# Antibody Fv variants against proteasome subunit beta 1

The target was proteasome subunit beta 1 from the TACK group: MTTTVGIAVKDGVVLATDKRVTAGYYIAHKRGEKIWKIDDHVAATMSGGVADLQSVLSFLTLRAHEYKIEYKRPIPISALVNYMSLILFYSRPYIYIVHSIIGGVDEEEGAVLYMVDWLGTVTKEKYIATGSGSPYAKGALEVGYREDMTLEDAVDLAIKAVKAAIRNDPGSGEGIDVVVITRKEGFKRVFTTQQKLVLPSL

The starting Fv, numbered sequentially along each chain: VH: QITLKESGPTLVKPTQTLTLTCTFSGFSLSESIMRASWIRQPPGKALEWLALINSDDKESNNPSLKSRLTVTKDTSKNQVVLTMTNMDPVDTATYYCARLELPHYIYYWGQGTLVTVSS VL: DIQMTQSPSSLSTSVGDRVTITCRASQGIYDLLAWYQQKPGKAPKLLIYEASFLQSGVASRFSGSGSGTDFTFTISSLQPEDVATYFCQQIGSPPTTFGQGTKLEIK

All structures and binding effects described here were computed, not measured.

## VH CDR1 and the VL loops

Step 1 made the replacement VH S30G, at a serine that had a backbone hydrogen bond with target K184. The modelled interface deteriorated sharply, and the Fv could not be placed reliably. Glycine may have made the loop too flexible, and the starting design remained the template.

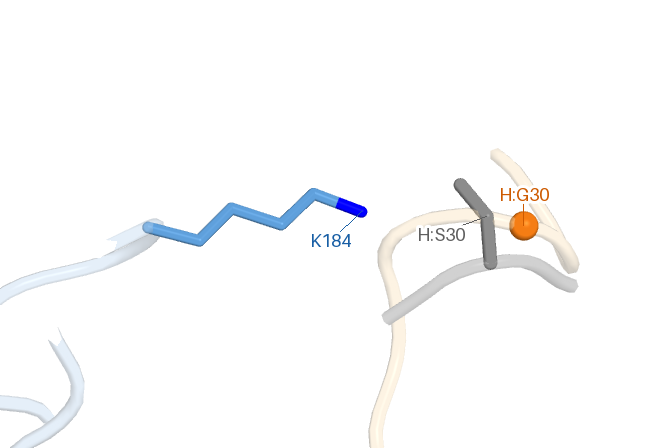
VH S30G overlaid on the template near target K184, with the old side chain gray, the new residue orange and the target blue. Each close-up shows one of several predicted models, with close polar atoms joined by dashes; the text goes by what most predictions agree on, which may be fewer bonds.

Step 2, VH S32F, replaced a serine that hydrogen-bonded to target E185 through both backbone and side chain. A large deterioration of the modelled interface followed, leaving the binding geometry uncertain. Phenylalanine has no hydroxyl to offer the carboxylate and was probably too bulky.

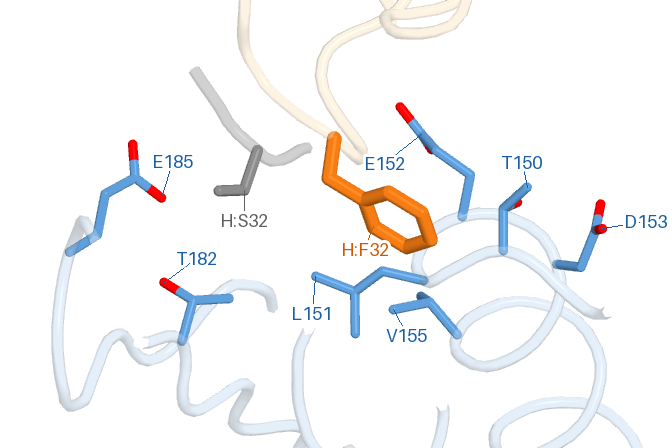
VH S32F overlaid on the template among target residues including L151, E152 and E185.

Step 3 combined VL Y30R+L54F. The tyrosine had rested against target R167, while the leucine had no lasting contact. The modelled interface deteriorated greatly, and no dependable arrangement emerged. Repulsion between the two arginines was a plausible cause, though neither replacement was tried alone.

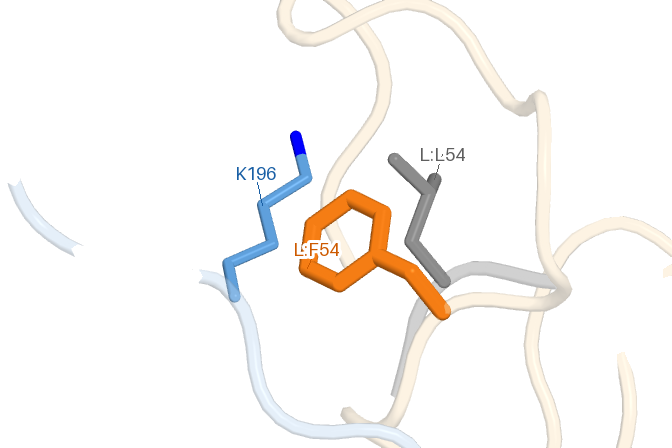
VL L54F overlaid on the template near target K196.

## The VH contacts around target E152

In step 4, VH R35Y+S55D changed two residues hydrogen-bonded to target E152. The arginine had also formed salt bridges with target E152 and D156. The modelled interface deteriorated severely, with no trustworthy contacts to inspect. Removing a positive charge while adding a negative one probably suited this acidic helix poorly.

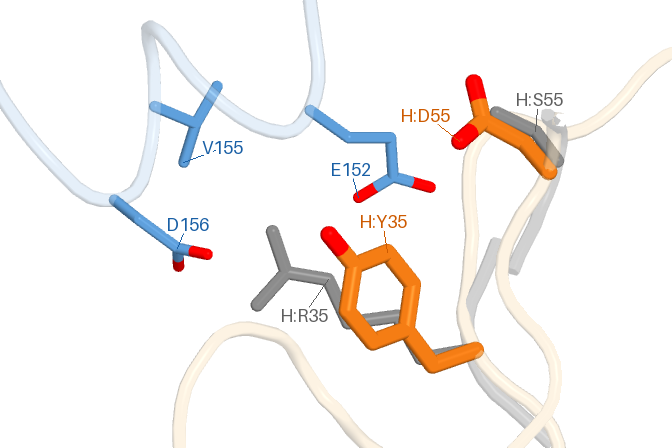
VH R35Y+S55D overlaid on the template beside target E152, V155 and D156.

## The target strand around F191

Step 5 introduced VH P103E where proline had lain against target I159 and F191. The modelled interface deteriorated markedly, and the Fv's position became uncertain. Glutamate likely put a charge against a nonpolar surface while also loosening CDR3.

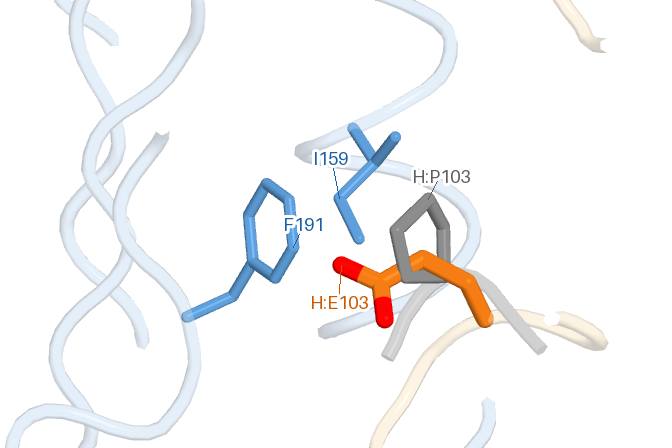
VH P103E overlaid on the template beside target I159 and F191.

Step 6, VL Y49P, replaced a framework tyrosine that touched target T193 and hydrogen-bonded to the backbone of target Q194. The result was a steep deterioration of the modelled interface. Proline made no persistent contact, although VL D31 gained a salt bridge with target R167. The small ring presumably could not reach the target and may have distorted the framework.

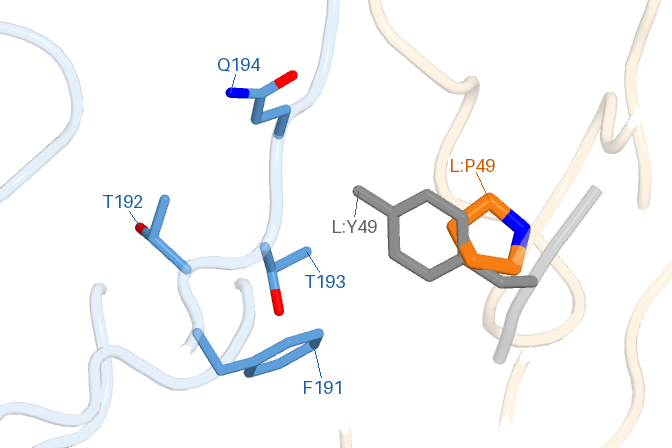
VL Y49P with target F191, T192, T193 and Q194.

Step 7 tried VH L102M at a leucine nestled against target V190 and F191. The modelled interface deteriorated substantially, and no reliable placement was found. Methionine is also hydrophobic, so its greater length or flexibility may have been the problem.

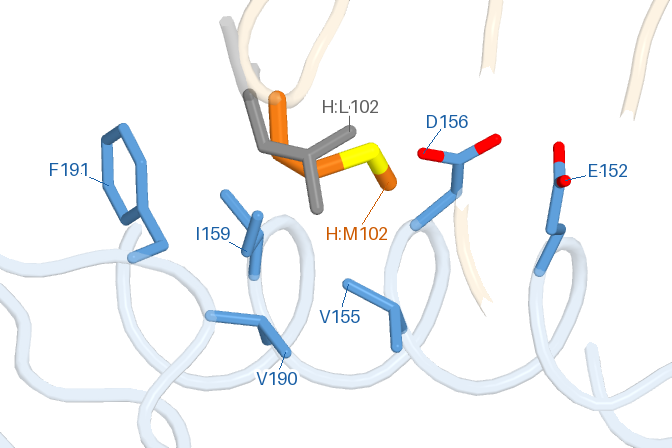
VH L102M among target residues including V155, I159, V190 and F191.

## The VH loops along the acidic helix

Step 8 paired VH S30T+S55Y. The first serine had a backbone hydrogen bond with target K184, and the second bonded to target E152 through backbone and side chain. The modelled interface deteriorated heavily, leaving the complex poorly defined. Tyrosine may have crowded target E152, but the threonine could also have contributed.

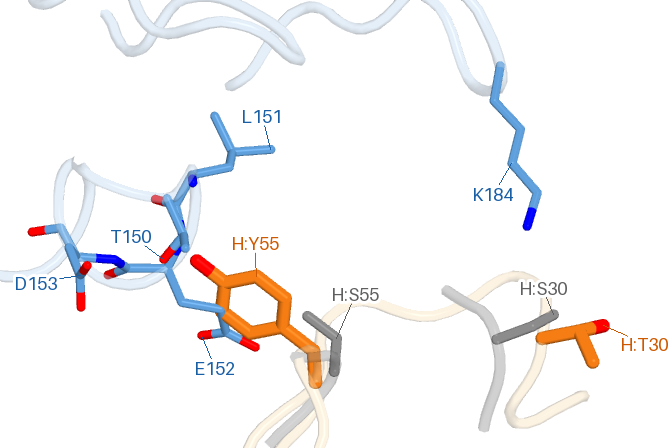
VH S30T+S55Y overlaid on the template near target T150, E152, D153 and K184.

Step 9, VH R35V, changed only the arginine that bridged target E152 and D156. The modelled interface deteriorated sharply, without a credible binding geometry. Neither valine nor the earlier tyrosine carries a charge, suggesting that this position needed a long, positive side chain.

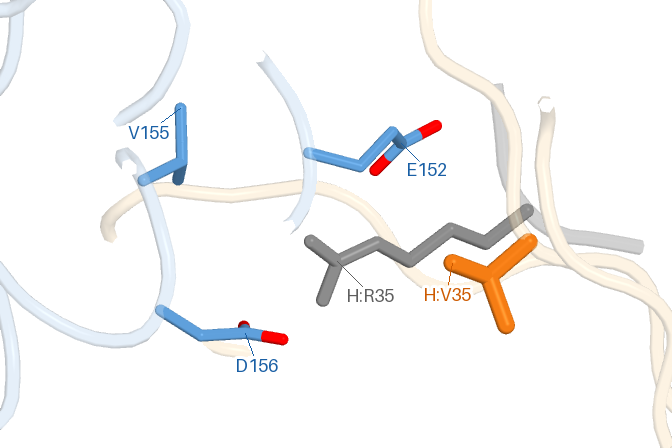
VH R35V overlaid on the template beside target E152, V155 and D156.

Step 10 made VH L102P, again at the leucine touching target V190 and F191. The modelled interface improved, and this variant became the template. Proline sat against target V155 instead. Next to VH P103, it may have fixed the loop in a compact shape that leucine and methionine held less well.

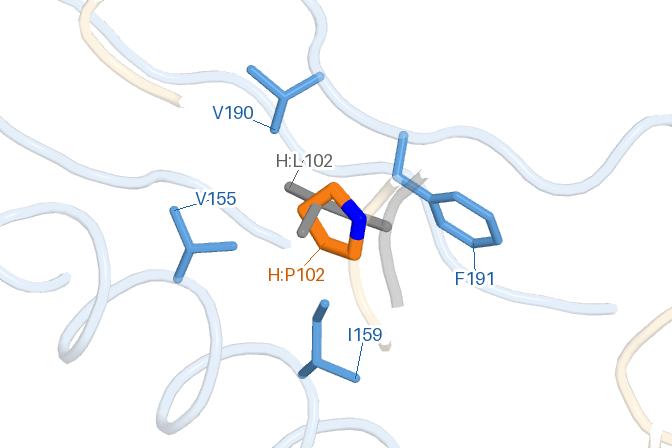
VH L102P with target V155, I159, V190 and F191.

## VH CDR2 and target D153

In step 11, VH D56F replaced an aspartate that touched and hydrogen-bonded to target T150 but lay near the like charge of target D153. There was a large deterioration in the modelled interface, and the new contacts could not be established. Added bulk and a missing hydrogen bond probably outweighed any relief from repulsion.

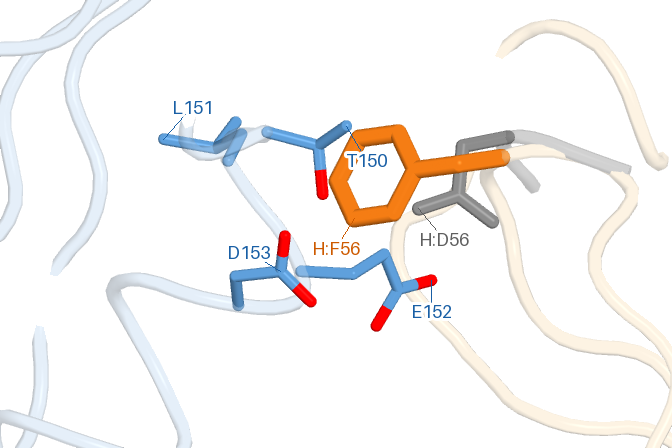
VH D56F overlaid on the template beside target T150, L151, E152 and D153.

Step 12, VH K58H, exchanged the lysine that formed a salt bridge with target D153. The modelled interface deteriorated greatly, with the Fv's orientation left in doubt. Histidine, shorter and mostly neutral, was unlikely to sustain that pairing.

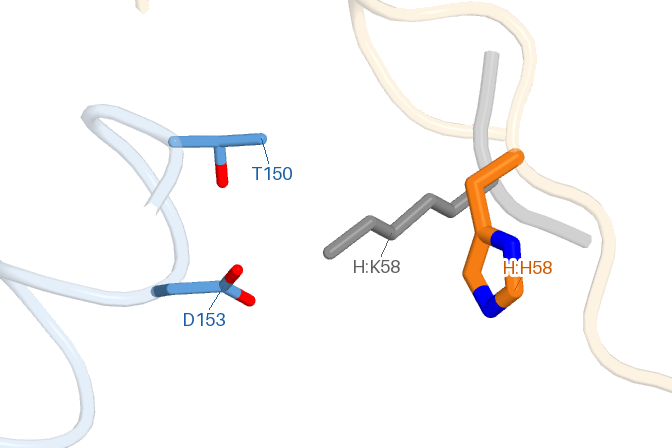
VH K58H with target T150 and D153.

Step 13 brought VH N54R to an asparagine resting on target E152. The modelled interface improved, and the replacement joined VH L102P in the template. Arginine kept that contact and added salt bridges with target D153 and D156. VH K58 lost its bridge to target D153, while VH P102 gained contact with target V190. One side chain reaching two carboxylates likely complemented the helix better.

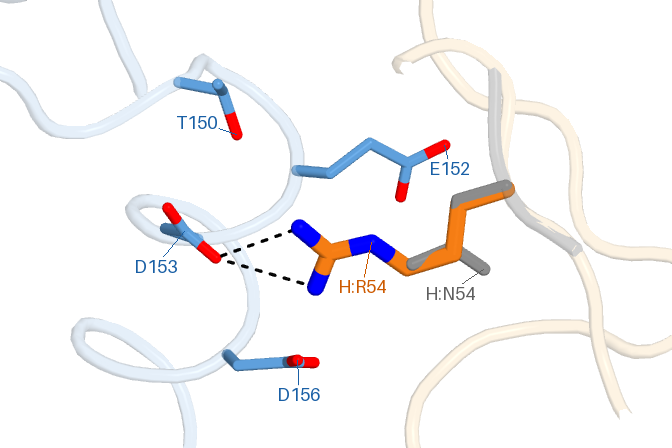
VH N54R with target T150, E152, D153 and D156.

## The hydrophobic pocket and the surfaces facing VH CDR3 and VL

Step 14, VH I33M, altered the isoleucine seated among target L151, E152, V155, V180 and V190. The modelled interface deteriorated. Methionine touched the same residues, and hydrogen bonds appeared from VH S32 to target K188 and from VH R54 to target T150. However, target E152 lost its backbone hydrogen bond with VH M34 and lay close to the like charge of VH D56. An unbranched side chain may have seated the loop less precisely.

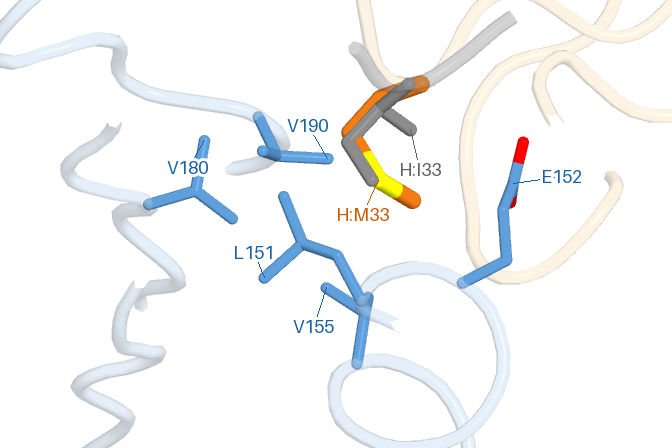
VH I33M with target L151, E152, V155, V180 and V190.

Step 15 tried VL Y49W. By then the tyrosine touched target F191 and T193 and still bonded to the backbone of target Q194. A deterioration of the modelled interface followed. Tryptophan preserved the packing but not the hydrogen bond, and VH P102 lost contact with target V190. VL D31 gained a salt bridge with target R167, and VL F53 reached target G175. Together with the proline variant, this suggested that tyrosine's hydroxyl mattered as well as its ring.

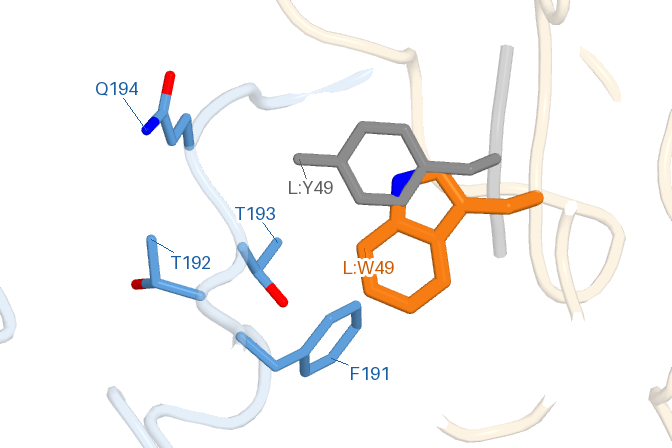
VL Y49W with target F191, T192, T193 and Q194.

Step 16 combined VH H104Y + VL L32D. The histidine had no stable contact, and the leucine only grazed target K163 and R167. The modelled interface improved, so both entered the template. Tyrosine lay against target D156 and hydrogen-bonded to it. Aspartate formed salt bridges with target K163 and R167, and VL D31 also paired with target R167. Two underused positions had apparently gained complementary partners, though their contributions could not be separated.

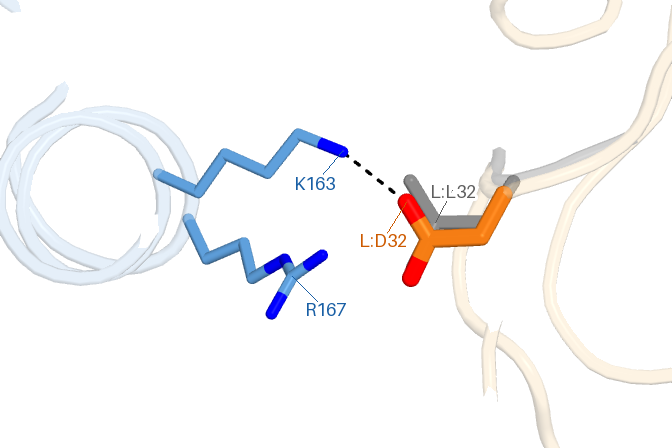
VL L32D with target K163 and R167.

Step 17 made VH I33L, at the isoleucine enclosed by target L151, E152, V155, V180 and V190. The modelled interface deteriorated. Leucine kept those neighbours, but hydrogen bonds involving backbone were lost between VH S32 and target E185, and from VH M34 and R35 to target E152. VH D56 came near the like charge of target E152. New hydrogen bonds from VH R54 to target T150 and VH Y104 to target E152 did not compensate. As with methionine, losing isoleucine's branch near the backbone may have shifted CDR1.

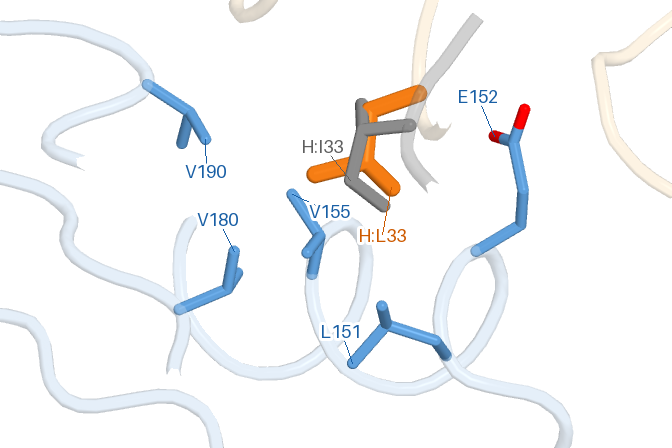
VH I33L with target L151, E152, V155, V180 and V190.

## The whole interface

The best design carried VH N54R+L102P+H104Y and VL L32D: VH: QITLKESGPTLVKPTQTLTLTCTFSGFSLSESIMRASWIRQPPGKALEWLALIRSDDKESNNPSLKSRLTVTKDTSKNQVVLTMTNMDPVDTATYYCARLEPPYYIYYWGQGTLVTVSS VL: DIQMTQSPSSLSTSVGDRVTITCRASQGIYDDLAWYQQKPGKAPKLLIYEASFLQSGVASRFSGSGSGTDFTFTISSLQPEDVATYFCQQIGSPPTTFGQGTKLEIK

Its modelled interface was greatly improved over the start and was predicted with confidence.

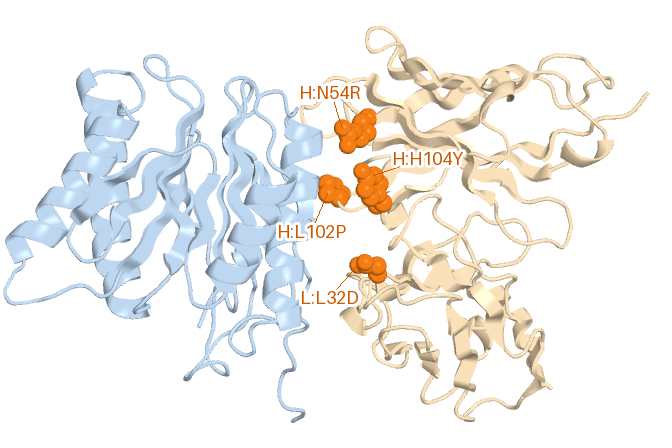
The final complex, with the target pale blue, the Fv pale orange and side chains that differ from the start as orange spheres.

The predictions favored a binder that matched the charges along the target's helix. Target E152, D153 and D156 were best met by arginines at VH 35 and 54, supported by hydrogen bonds from VH S55 and Y104. Target K163 and R167 were matched by acidic side chains at VL 31, 32 and 50.

On the nonpolar surface, the predictions favored particular shapes: isoleucine at VH 33 and prolines at VH 102 and 103. Around it, they favored serines at VH 30 and 32, aspartate at VH 56 and a hydrogen-bonding tyrosine at VL 49.

They disfavored aromatic bulk at the small polar VH positions, glycine at VH 30, a negative charge at VH 103 and removal of positive charge facing the acidic patch. Even conservative hydrophobic replacements at VH 33 and 102 made the modelled interface deteriorate.